The binder covers a patch of helix, strand and loop on a HAD family hydrolase from Rhodobacterales. Leucines and a phenylalanine make part of this surface greasy, while several lysines add positive charge. The binder itself is a helical miniprotein of 87 residues.

Target sequence: MIKKPKLVIMDLDGTLVDSQEFIISATTVAFRDEGLKVPKRENILSIIGLSLTEAFRVLNKDLNEKQIKKLISAFKNCYNTFNQEQLISPLYENAKNFLENLKRNEEIILAIATGKGLKGLLQILKAHNLESFFSKLQTSDFYPSKPDPTMLVSLMKTLKIKTEDAVMVGDTDFDISMAHRAGIKSIGVLWGYHSISRIKLMKPTAIVENFADLEQKINELFRG

Starting binder: MNDKVDEFLDENVDDDLEYYALDIKINPAIVEVEDAGEESEEKYEEAIEEAFKKAYKVITEDMSEEEKEEKEEELEELFEDLIEYLQ

All the structures and outcomes here are computed predictions, and none has been tested in the lab.

At the start, the binder's second helix makes most of the contacts. Its Leu17, Tyr20 and Ile24 lie across the target's Leu118, Leu122 and Leu137, while Ile24, Lys25 and the third helix's Val58 gather around the target's Phe142. The binder's acids pair with target lysines: Asp6 and Asp23 with Lys136, Asp35 with Lys157, and Asp62 with Lys119. Each mutant is made from the best design so far, called the template, and compared with it.

## Y20I and V31Q

The mutant carrying Y20I and V31Q comes out far behind in the prediction. In the template, the binder's Tyr20 spans the target's Leu118, Leu122 and Leu137, and Val31 rests against the target's Lys157. The mutant cannot be placed reliably on the target, so there are no new contacts to inspect. Isoleucine may be too short to replace the ring, or polar glutamine may be a poor substitute for valine.

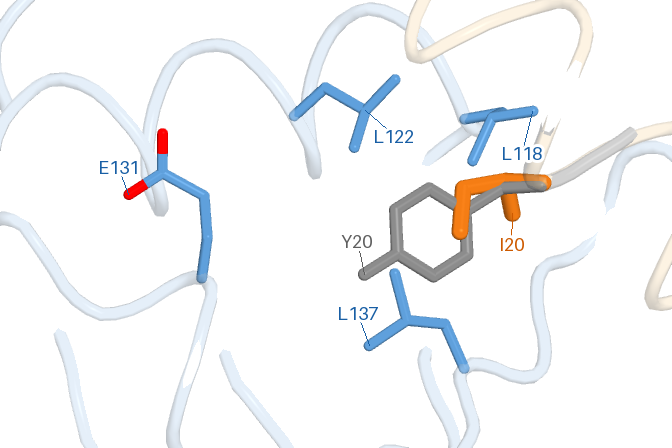
Y20I beside the target's Leu118, Leu122 and Leu137, with the old side chain in gray, the new one in orange and target residues in blue. In every panel, a dashed line is a polar contact in that particular model; a bond that most other predictions lack is treated as absent in the text.

## I24F and V58A

Pairing I24F with V58A puts the design well behind in the prediction, again without a dependable pose. The binder's Ile24 normally touches the target's Leu118, Leu137 and Phe142, and Val58 meets Asp141 and Phe142. Adding bulk on one side of the Phe142 ring and removing it on another could spoil the fit, though the two effects cannot be separated here.

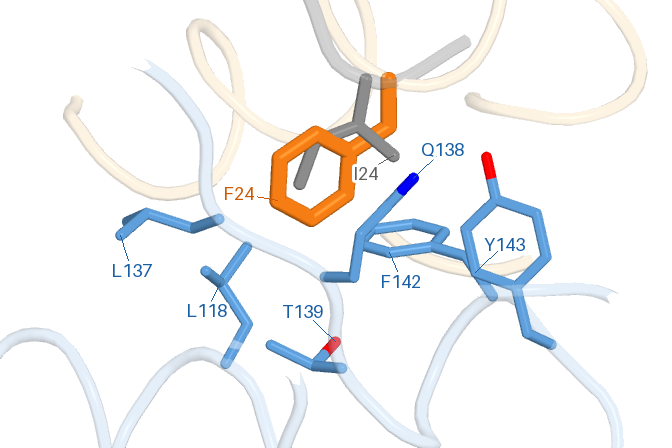
I24F among the target's Leu118, Leu137, Phe142 and Tyr143.

## L17F and K25A

With L17F and K25A, the prediction is about level with the template. The binder's Phe17 keeps leucine's contacts with the target's Leu118 and Leu122 and also reaches Lys119. Ala25 still touches the target's Phe142, suggesting that this contact does not need a long side chain. Elsewhere, the binder's Pro28 meets the target's Tyr143, and Asn27 loses its hydrogen bond to Lys136. The template stays.

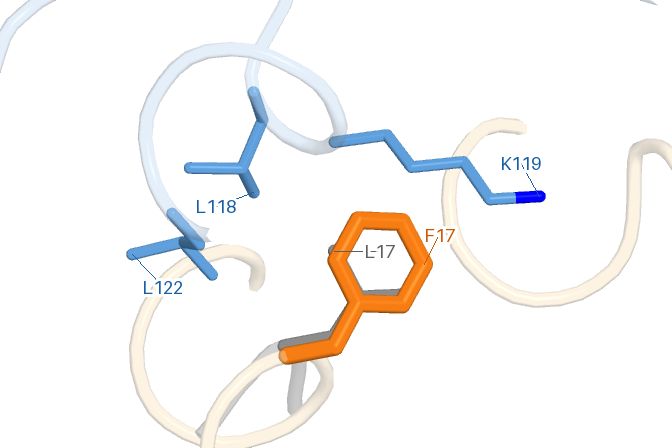
L17F next to the target's Leu118, Lys119 and Leu122.

## K25P

K25P on its own comes out ahead in the prediction and becomes the new template. Like the lysine before it, the binder's Pro25 sits against the target's Phe142. The gains are on the third helix, where Lys54 now touches Phe142 and Glu61 leans against the target's Lys76 in a salt bridge. Meanwhile, Ile24 slips away from the target's Leu118.

Proline often disrupts helices, but its compact, nonpolar ring can sit well against an aromatic one. It may let the binder settle differently around Phe142, although the contacts do not establish why it helps.

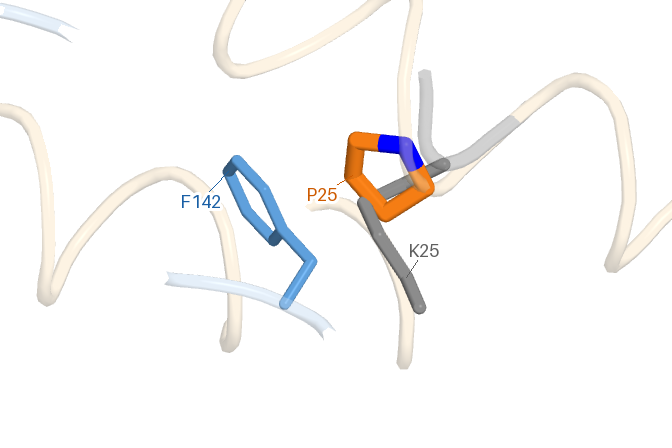
K25P beside the target's Phe142.

## E39P

The prediction hardly moves for E39P, and the mutation is not kept. Position 39 lies in a binder loop, where neither glutamate nor proline makes lasting contact with the target, which probably explains the tolerance. The binder's Glu61 nestles less closely against the target's Lys76 but keeps the salt bridge.

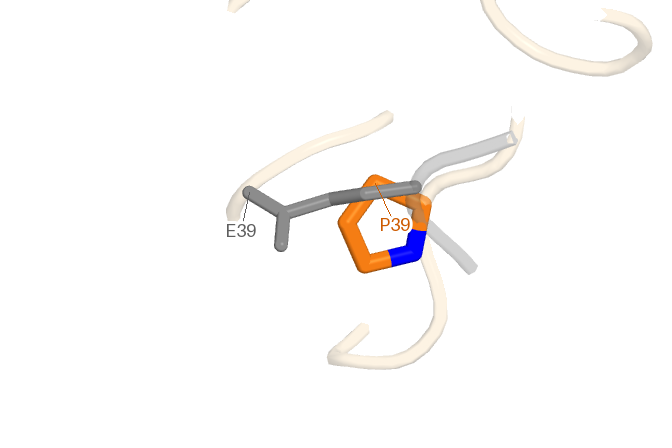
E39P, with no target residue near enough to be drawn.

## D23E and D35Y

D23E together with D35Y comes out neither ahead nor behind. The binder's Glu23 preserves aspartate's salt bridge to the target's Lys136, so either acid seems able to reach it. Asp35 only grazes the target's Lys157 in this template, whereas Tyr35 lies against it, and the binder's Glu32 picks up a salt bridge to the same lysine. Perhaps offsetting those gains, Asn27 lets go of the target's Lys136 and Thr158.

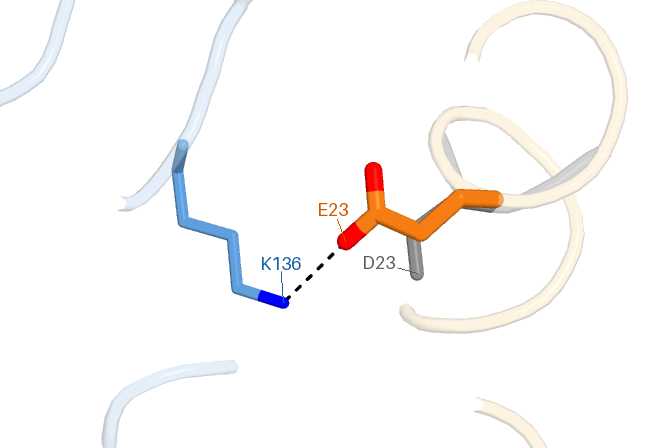
D23E with the target's Lys136.

## A21W

A21W leaves the design far behind in the prediction. The binder's Ala21 just brushes the target's Leu118 and Phe142, and tryptophan makes fuller contact with both. However, Ile24 loses the target's Leu137, Lys54 loses Phe142, and Glu61 loosens against Lys76. The likely reading is that the large ring wedges into a space suited to something small and displaces its neighbors. Improving one residue's contacts can cost the interface as a whole.

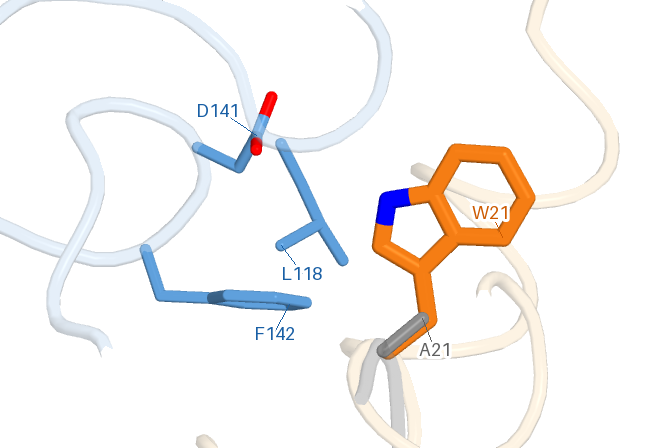
A21W near the target's Leu118, Asp141 and Phe142.

## I24K and E61D

The combination of I24K and E61D falls a long way behind in the prediction. The binder's Lys24 retains isoleucine's contacts with the target's Leu137 and Phe142 and adds a hydrogen bond to the Leu137 backbone. Asp61 keeps the salt bridge to the target's Lys76 with less side-chain contact, and the binder's Lys54 leaves Phe142. A charge among greasy residues is the natural suspect, since one hydrogen bond seldom repays the cost of shedding water, but this pair alone cannot show that.

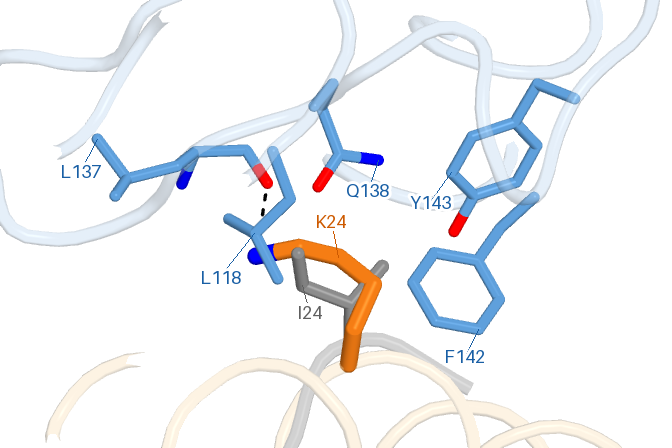
I24K among the target's Leu118, Leu137, Phe142 and Tyr143.

## P25Y and V31Y

Introducing tyrosines through P25Y and V31Y also lands far behind the template. Each keeps its predecessor's partner on the target, Phe142 for Tyr25 and Lys157 for Tyr31. The binder's Ile24 regains Leu118, but Asn27 loses its hydrogen bond to Lys136, and the third helix gives up contacts from Lys54 to Phe142 and from Val58 to Asp141. Crowding by either ring, or both, could account for this.

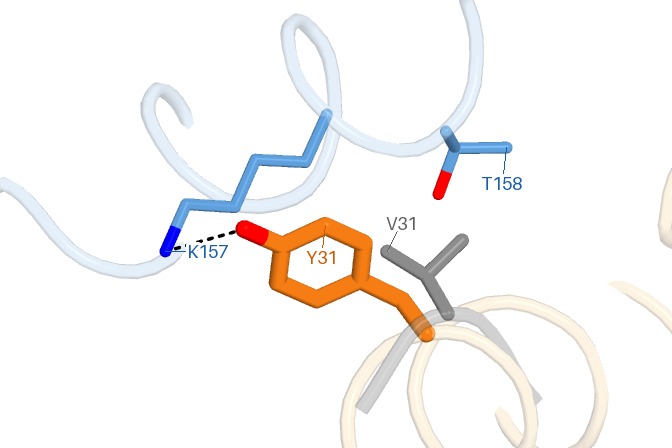
V31Y beside the target's Lys157 and Thr158.

## D16Y and Y20W

For D16Y with Y20W, the prediction is roughly a tie. The binder's Asp16 scarcely reaches the target's Leu122, while Tyr16 rests on both Leu122 and Glu131. Trp20 covers the same leucines as Tyr20 and extends to the target's Lys136, so this spot appears to have room for a larger aromatic. Ile24 also returns to Leu118. In exchange, Glu61 parts from the target's Lys76 and Asn27 loses its bond to Lys136. Neither mutation is carried forward.

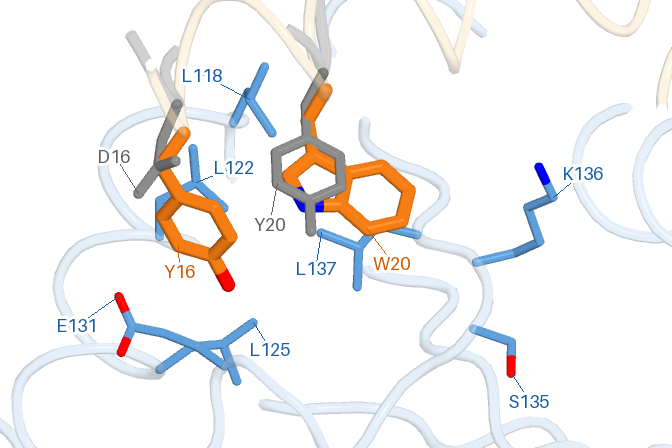
Y20W and D16Y with the target's Leu118, Leu122, Glu131, Lys136 and Leu137.

## I24F and D62N

In the prediction, I24F combined with D62N trails by a wide margin. The binder's Phe24 touches the target's Leu118 in addition to isoleucine's partners, Leu137 and Phe142. Uncharged Asn62 cannot keep aspartate's salt bridge to Lys119 and no longer engages the target. Farther off, the binder's Asp6 separates from Lys136, and Asn27 from Thr158. Both mutants with Phe24 fare badly, which hints that the ring fits poorly, but the lost charge could matter just as much here.

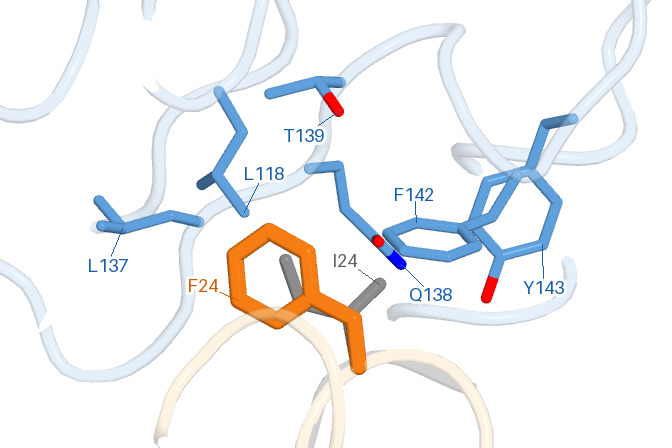
I24F surrounded by the target's Leu118, Leu137, Phe142 and Tyr143.

## E61D

Tried alone, E61D comes out even with the template and is not kept. The binder's shorter Asp61 still forms a salt bridge with the target's Lys76. It gives up glutamate's snug contact with that lysine, but also avoids the nearby negative charge of the target's Asp141. Since this swap is harmless by itself, I24K is the probable cause of the earlier pair's large setback.

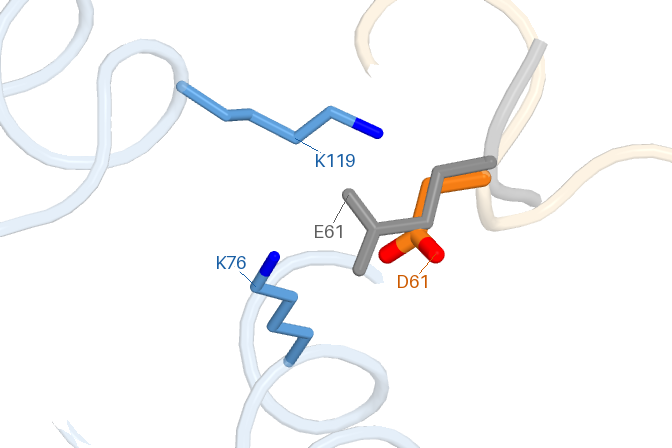
E61D with the target's Lys76 and Lys119.

## P28K and L86I

The mutant with P28K and L86I moves ahead in the prediction, and both mutations join the template. The binder's Pro28 only skims the target's Tyr143, Ser154 and Thr158. Lys28 lies along Tyr143 and hydrogen-bonds to the backbone of Phe142. This suits lysine, whose carbon chain can cover a ring while its tip reaches a carbonyl oxygen.

The binder's Asn2, Ile24 and Asp35 gain contacts with the target's Thr158, Tyr143 and Lys157, respectively. Asn27's bond to Lys136, Val58's contact with Asp141 and Glu61's close fit against Lys76 are lost. Position 86, in the fourth helix, stays clear of the target with either side chain. That makes Lys28 the more plausible contributor, but neither mutation is tested alone.

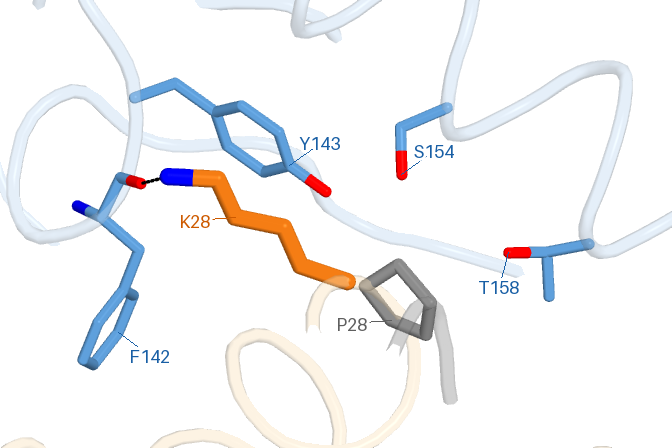
P28K near the target's Phe142, Tyr143, Ser154 and Thr158.

## K54E

Reversing a charge with K54E makes no real difference to the prediction. The binder's Glu54 touches the target's Phe142 just as Lys54 does. Presumably the ring meets the carbon stem that both side chains share and is indifferent to the charge at the tip. Lys54 stays.

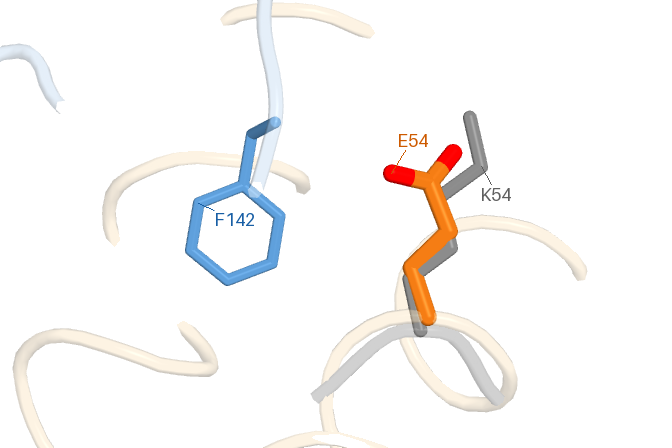
K54E beside the target's Phe142.

## D16P and P25A

D16P plus P25A runs about level with the template. The binder's Pro16 removes an acid from the vicinity of the target's Glu131 and makes only glancing contact with Leu122. Ala25 maintains proline's contact with the target's Phe142, so proline does not look essential in this setting. The binder's Val58 regains Asp141, while Asn2 loses Thr158, Lys54 loses Phe142, and Glu61 drops a salt bridge that it makes to Lys119 in the template.

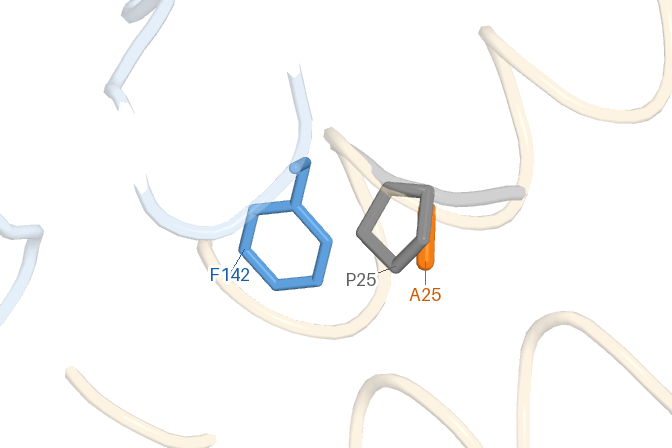
P25A next to the target's Phe142.

## L17M

L17M leaves the prediction essentially unchanged. The binder's Met17 meets the target's Leu118, Lys119 and Leu122, as leucine does in the template. Asn27 recovers its hydrogen bond to the target's Lys136, and Glu61 loses its salt bridge to Lys119. Together with the earlier phenylalanine, this suggests that position 17 accepts several hydrophobic shapes.

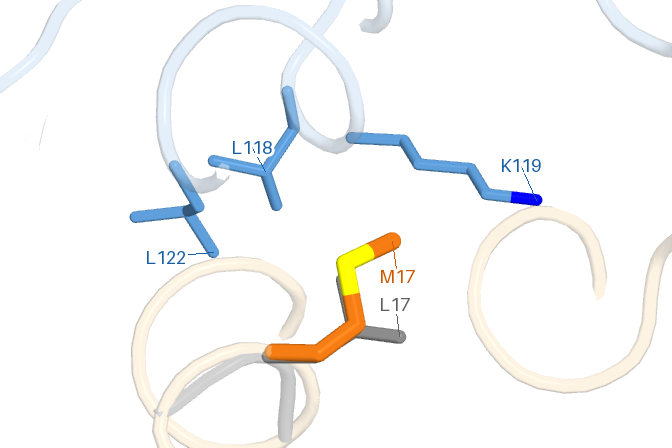
L17M with the target's Leu118, Lys119 and Leu122.

The best design overall carries K25P, P28K and L86I. It comes out far ahead of the starting binder in the prediction, and its interface is modelled with confidence.

Final binder: MNDKVDEFLDENVDDDLEYYALDIPINKAIVEVEDAGEESEEKYEEAIEEAFKKAYKVITEDMSEEEKEEKEEELEELFEDLIEYIQ

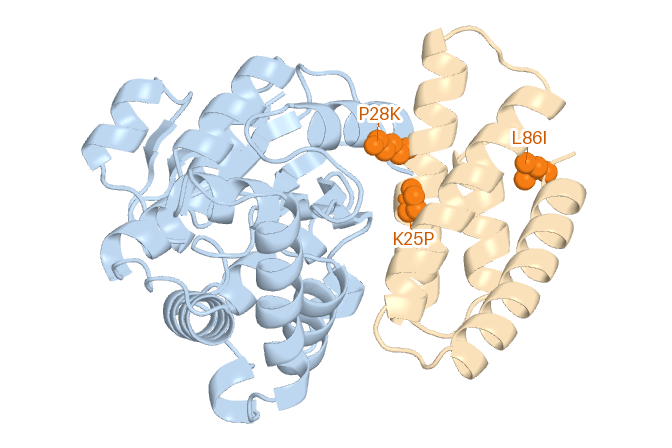
The final complex, with the target in pale blue, the binder in pale orange and the side chains that differ from the start as orange spheres.

The predictions favor a binder that lays hydrophobic side chains across the target's Leu118, Leu122 and Leu137 and closes around Phe142. On the binder, that means leucine, methionine or phenylalanine at 17, an aromatic tyrosine or tryptophan at 20, and isoleucine at 24. They favor small residues beside Phe142, with alanine at 21 and proline or alanine at 25. The best design also keeps valines at 31 and 58 and uses Lys28 to reach the target's Tyr143 and the Phe142 backbone.

Around this core, the modelled interface pairs binder acids with target lysines: positions 6 and 23 with Lys136, 35 with Lys157, 61 with Lys76 and Lys119, and 62 with Lys119. Either acid serves at 23 and 61, while 16, 35, 39 and 54 tolerate quite different chemistry.

The predictions argue most clearly against tryptophan at 21 and lysine at 24. Phenylalanine at 24, tyrosine at 25 or 31, glutamine at 31, smaller side chains at 20 or 58, and loss of the charge at 62 also deserve caution, though each appears only alongside another mutation in mutants that fall far behind.